The target is a KTSC domain-containing protein from Hyphomicrobiales.

Target sequence: MADLLPEIEHSPLCGRVTRDDETVDVQIYRMANDDASWSLEVTDADGGSTVWTELFDTDQAAYAEFFRTLESEGIACFRQAPADAHLH

Starting nanobody (VHH), numbered sequentially along the chain: DVQLVESGGGLVQPGGSLRLSCAASGFTFSIPEMSWFRQAPGKEREFIGAIRVASGIPYYAVSEKGRFTISRDNSKNTLYLQMNSLRPEDTAVYYCAAADKSNKRVNRGGWDYWGQGTLVTVSS

Predicted starting complex, target first:
Amino acid sequence: MADLLPEIEHSPLCGRVTRDDETVDVQIYRMANDDASWSLEVTDADGGSTVWTELFDTDQAAYAEFFRTLESEGIACFRQAPADAHLH
Amino acid sequence: DVQLVESGGGLVQPGGSLRLSCAASGFTFSIPEMSWFRQAPGKEREFIGAIRVASGIPYYAVSEKGRFTISRDNSKNTLYLQMNSLRPEDTAVYYCAAADKSNKRVNRGGWDYWGQGTLVTVSS
């Protein structure tokens, strides 16, 4: 390969979380050459994702935001709904 | 005027390639994320993938089989969708979308701005 894709570093805080019989996959990652700027992404069982628009200074801060959202809004907030007017 | 304008659609043979463009103009804020969707006749609109503009890191629907690549040229404020190994089932209107600056996260309700779409037809 003449060009390398950017390397992605995944945090050890990544993992599956189950609440109320629903499971999501929490992904916390950054560019390998970036010593700050962690992304937070939560993927449902069907592969739909919720991605935070902000970046986080630490992987712990990203996980704390996931947890805050889970506790305040419930795990169903990550569920991908059938297409609606906004998605269309 | 805030606009997203897709271009690059057309008729292509199975196995061919096509690159779609989406030019963003008139935005008074830094767009946090941009995305591609498609809608085939009689089907619901389908998410293809998105890119976080600040980091340049794309992400794709789980159903995406690796034939499509999303990229962005920040100097031109233009989003791209490179489509390879096209199949007749890829025939659809392809839409560009962008999230508003107020969105903390993007999922079901996060795509606030939409282009008019560009038609891709894959047929022999």

All structures and effects described here are computed predictions, and none is confirmed by experiment.

## Design 1: position 109

With G to I at position 109 in CDR3, the binder is expected to bind about as tightly as before. The glycine has no steady partner, whereas isoleucine reaches target L87. Binder I57 also gains contact with target R30, but binder R105 comes near the like-charged target R68. These changes may offset each other, and the glycine stays.

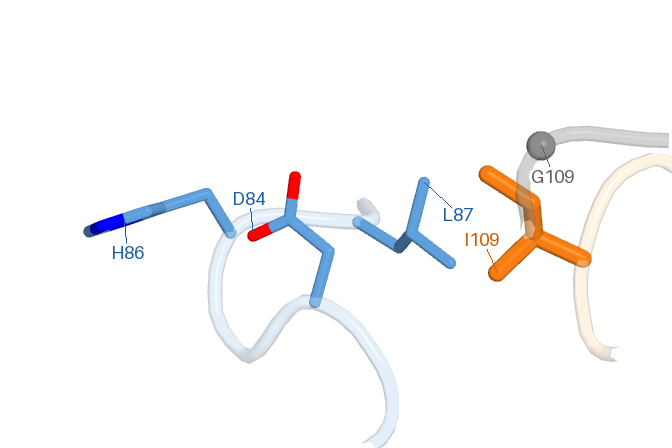
G to I at position 109, with the old residue in gray, the new in orange, and target D84, H86 and L87 in blue. Dashes in these pictures mark polar contacts in a single prediction; the text goes by what most predictions agree on, which may be fewer bonds.

## Design 2: position 110

The predicted outcome of G to S at position 110 in CDR3 is improved engagement of the target. Neither residue makes a lasting contact, but binder R108 gains a hydrogen bond to the backbone of target P82, and binder I57 meets target R30. Serine may act indirectly by restraining the loop. This becomes the best design so far.

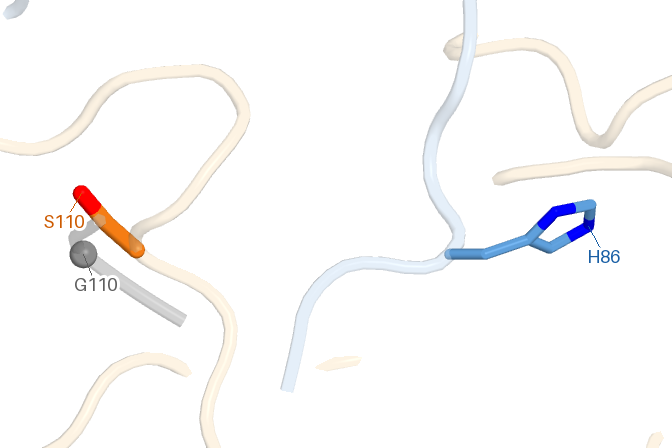
G to S at position 110, shown with target H86.

## Design 3: positions 106 and 108

Here V to N at position 106 and R to V at position 108, both in CDR3, are examined. Predicted binding is greatly diminished. Binder V106 pairs its backbone with target V51, and binder R108 holds target Q80, A81 and P82. The variant cannot be placed reliably, so neither substitution can be singled out, and both are dropped.

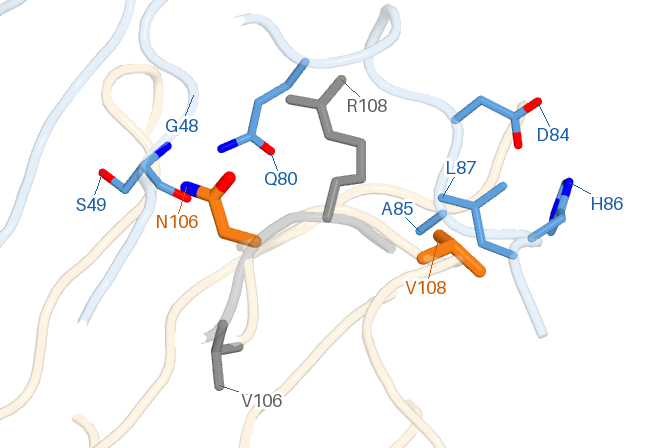
V to N at position 106 and R to V at position 108, laid onto the earlier design's pose, with target residues including G48, S49 and Q80.

## Design 4: position 105

Carrying R to H at position 105 in CDR3, the binder forms a far weaker modelled interaction than the best design so far. Arginine lies against target T50 and W52 and forms a salt bridge with target E73. The variant has no dependable binding geometry, plausibly because histidine is shorter and mostly uncharged. Arginine stays.

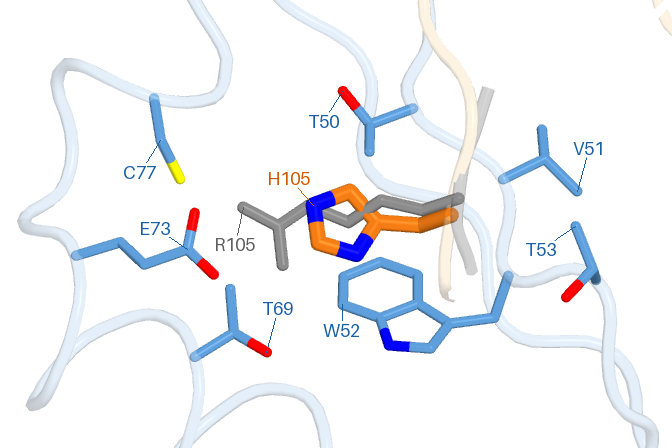
R to H at position 105, with target residues including T50, W52 and E73.

## Design 5: position 106

With V to H at position 106, the binder is expected to bind much less tightly. Histidine keeps the backbone hydrogen bond to target V51 and touches target T53, but binder R52 loses its packing against target Y29, and binder R108 its bond to target P82. The larger, polar ring may unsettle the surrounding fit. Valine is retained.

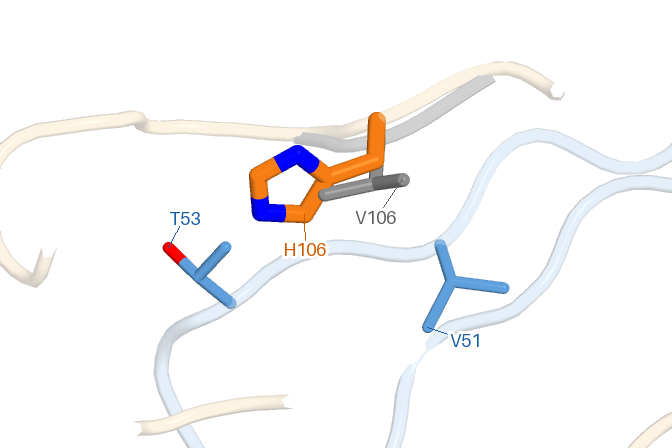
V to H at position 106, beside target V51 and T53.

## Design 6: position 105

The predicted outcome of R to Y at position 105 is a loss of binding strength. Tyrosine rests on target T50, V51 and W52, but the salt bridge disappears. The binder shifts, losing packing against target I8, Y29 and L55 while its V106 gains contacts. An aromatic ring apparently cannot replace arginine's charge and reach, and the substitution is discarded.

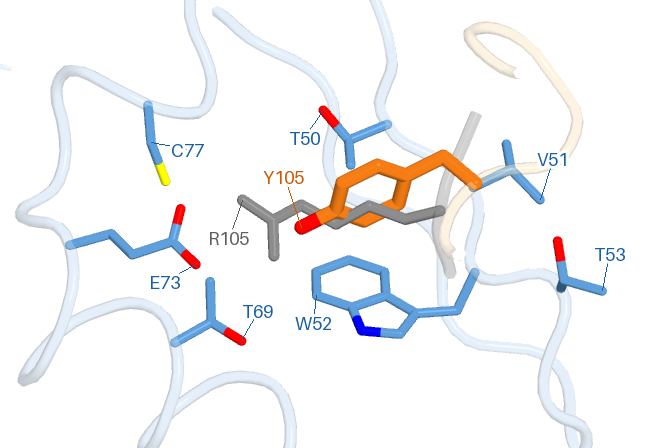
R to Y at position 105, with target residues including T50, V51, W52 and E73.

## Design 7: position 52

Here R to V at position 52 in CDR2 is examined, and predicted binding is enhanced. Arginine hydrogen-bonds to target Y29 and also contacts target S39 and V51. Valine only grazes target V51, W52, T53 and L55, yet binder E33 now meets target V51 and T53. A compact side chain may let the surfaces settle together. Valine is carried forward alongside S110.

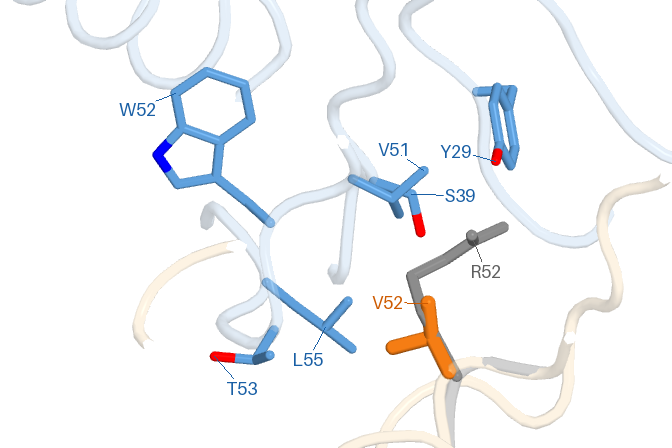
R to V at position 52, with target Y29, S39, V51, W52, T53 and L55.

## Design 8: positions 104 and 107

Carrying K to V at position 104 and N to R at position 107, both in CDR3, the binder forms a far weaker predicted interaction than the best design so far. Binder K104 bonds through its backbone to target T53, and binder N107 leans on target T50. No trustworthy arrangement emerges for the variant, leaving the cause unresolved. Neither substitution is kept.

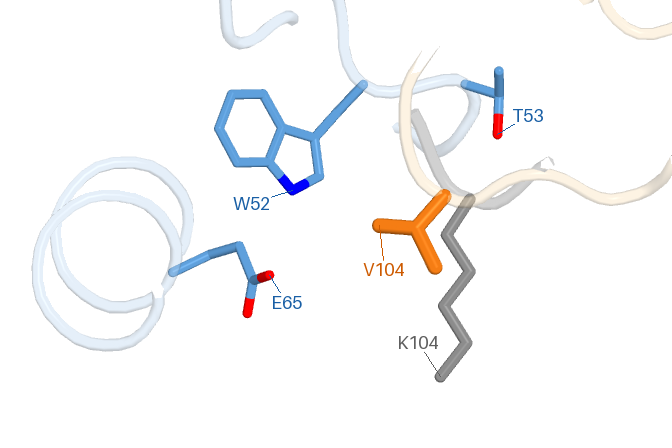
K to V at position 104, with target W52, T53 and E65.

## Design 9: positions 32 and 33

With P to A at position 32 and E to A at position 33 in CDR1, the binder is expected to bind more tightly. Binder A32 touches target T53 as proline does, while A33 gives up glutamate's contacts. Binder V52 now packs against target T53, and binder V106 against target V51. Less bulk or charge may allow a closer fit, though the two effects cannot be separated. Both substitutions join the best design so far.

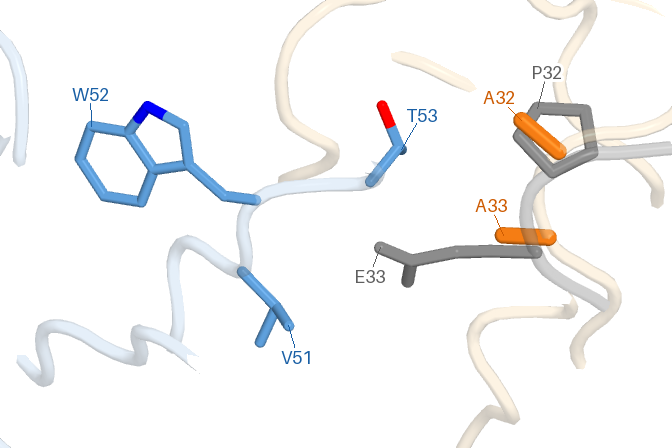
P to A at position 32 and E to A at position 33, with target V51, W52 and T53.

## Design 10: position 103

The predicted outcome of N to R at position 103 in CDR3 is essentially no change in engagement. Both residues hydrogen-bond to target T53 through their backbone, which probably explains why the side chain matters little. Asparagine stays.

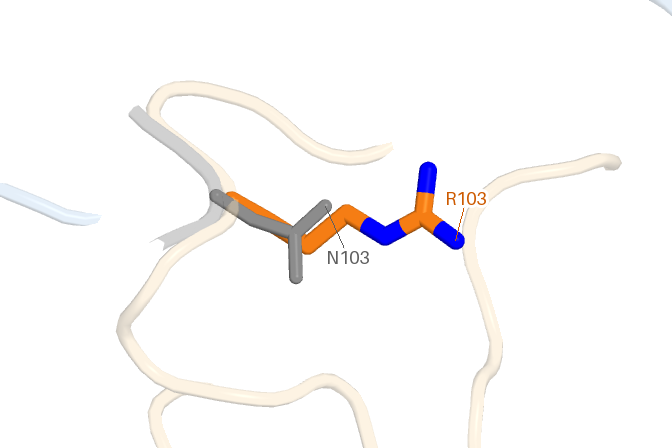
N to R at position 103, with no target residue near enough to be drawn.

## Design 11: position 104

Here K to L at position 104 is examined, and predicted binding is largely unaffected. Leucine preserves the backbone hydrogen bonding to target T53, so the positive charge appears dispensable. With nothing gained, lysine remains.

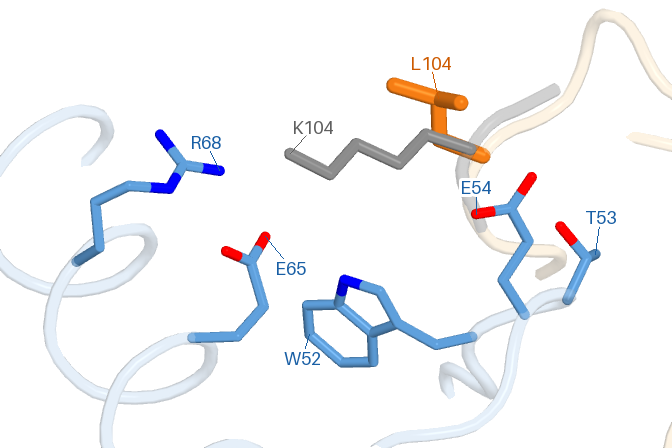
K to L at position 104, with target W52, T53, E54, E65 and R68.

## Design 12: position 108

Carrying R to K at position 108, the binder forms a modelled interaction that roughly matches that of the best design so far. Either residue lies against target Q80 and bonds to it through the binder's backbone. Arginine's guanidinium group therefore seems unnecessary, but lysine offers no advantage and is not adopted.

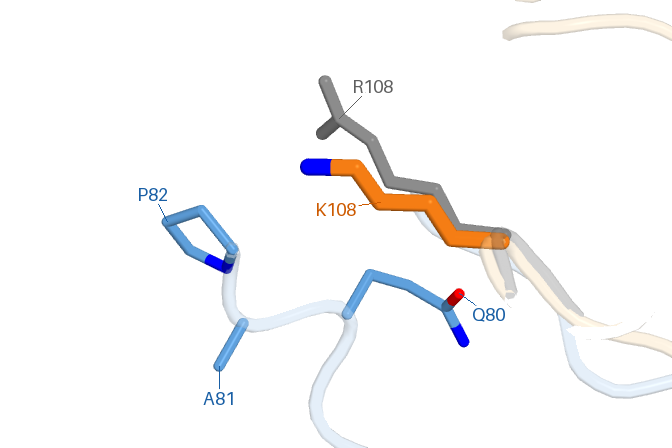
R to K at position 108, beside target Q80, A81 and P82.

## Design 13: positions 52 and 106

With V to I at both positions 52 and 106, the binder is expected to bind about as tightly. Binder I52 still touches target V51 and T53. Binder I106 keeps its backbone bond to target V51, while its packing moves to target T53. Slightly larger branched, nonpolar side chains seem to be tolerated together, but the valines stay.

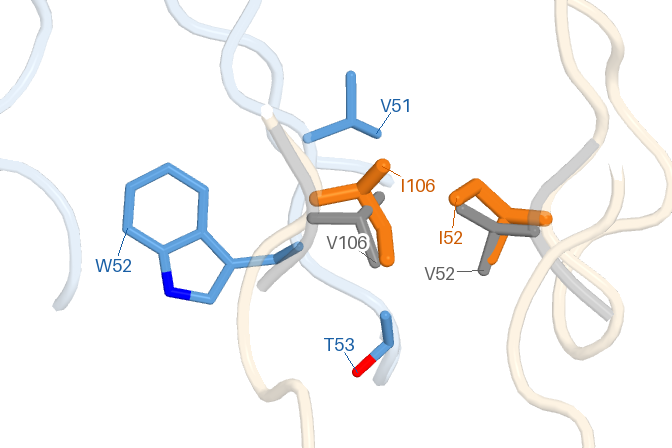
V to I at positions 52 and 106, with target V51, W52 and T53.

## Design 14: position 106

The predicted outcome of V to H at position 106, now in a binder with A32, A33 and V52, is weaker engagement. The backbone bond survives, but packing moves from target V51 to T53. Binder Y59 loses target S49, while binder N107 gains target Q80. Isoleucine makes the same packing switch without evident cost, so histidine's shape or polarity is the likelier problem. It is set aside.

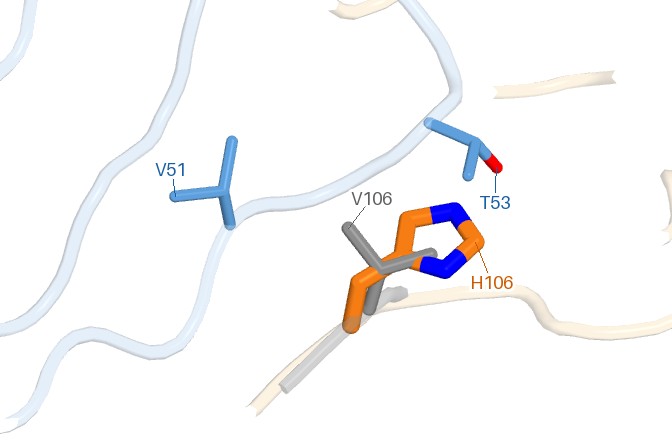
V to H at position 106, shown with target V51 and T53.

## Design 15: position 106

Here V to D at position 106 is examined, and predicted binding is sharply diminished. Aspartate keeps the backbone bond to target V51 but no longer packs against it. Binder Y59 loses target S49, and binder R108 its bond to target Q80, although binder N107 gains one to target T50. A charge beside nonpolar target V51 is probably costly to shield from water. Valine stays.

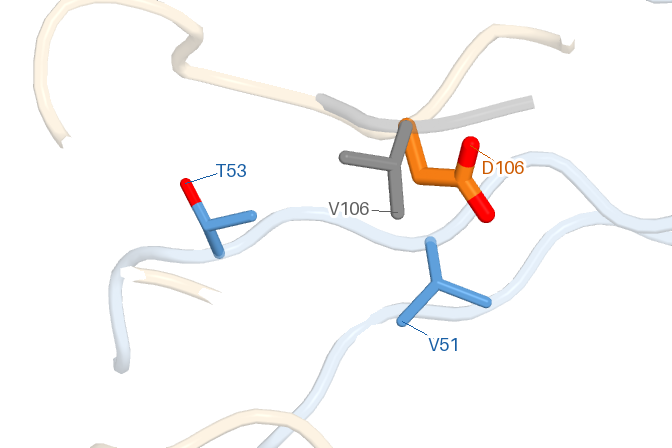
V to D at position 106, beside target V51 and T53.

## Design 16: position 104

Carrying K to N at position 104, the binder forms a predicted interaction on a par with the best design so far, so lysine is kept. Backbone bonding to target T53 again persists. This tolerance casts suspicion on R107 in design 8, although neither substitution there is tested alone.

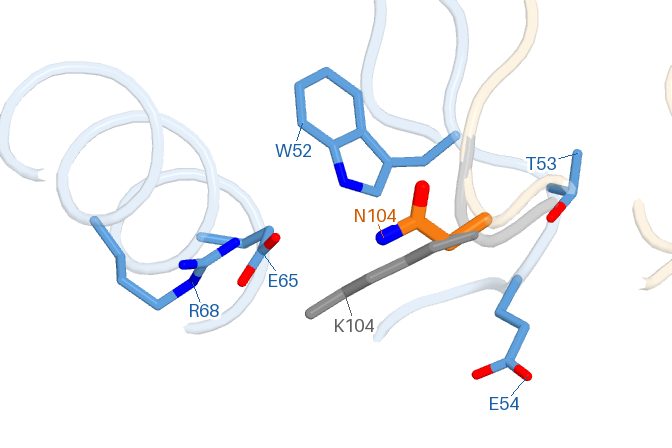
K to N at position 104, with target W52, T53, E54, E65 and R68.

## Design 17: position 52

With V to Y at position 52, the binder is expected to bind far less tightly. Tyrosine touches target V51 but loses target T53, and binder V106 stops packing against target V51. Like arginine, it may be too bulky for a close approach. Valine is retained.

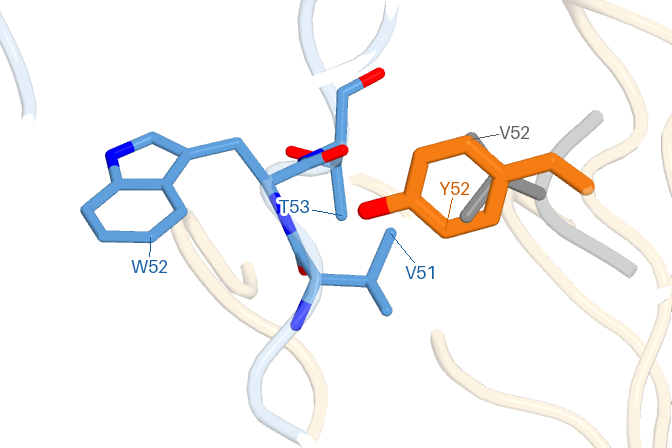
V to Y at position 52, with target V51, W52 and T53.

## What the predictions favor

The best overall is design 9, with far better predicted binding than the start. It combines P to A at position 32, E to A at position 33, R to V at position 52 and G to S at position 110.

Final sequence: DVQLVESGGGLVQPGGSLRLSCAASGFTFSIAAMSWFRQAPGKEREFIGAIVVASGIPYYAVSEKGRFTISRDNSKNTLYLQMNSLRPEDTAVYYCAAADKSNKRVNRGSWDYWGQGTLVTVSS

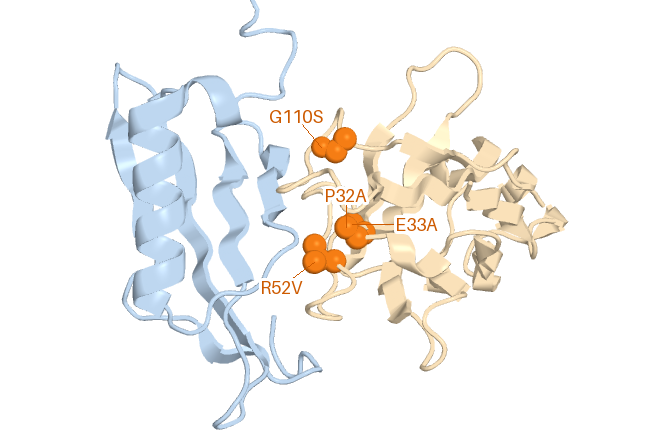
The final complex, with the target in pale blue, the binder in pale orange and side chains that differ from the start as orange spheres.

The predictions favor a binder whose CDR3 backbone pairs with target V51 and T53. Binder positions 103 and 104 bond through the backbone and accept the single substitutions tried. Position 105 favors arginine, which reaches from target T50 and W52 to E73, while position 108 accepts arginine or lysine. Binder I57 and Y59 extend the interface over the target's strands, though alternatives there are untested.

Around target V51, the preference is for compact, nonpolar side chains: valine or isoleucine at binder positions 52 and 106, with the alanine pair at 32 and 33. Serine is favored over glycine at 110 despite making no steady contact. The predictions argue against arginine or tyrosine at 52, histidine or tyrosine at 105, and histidine or aspartate at 106.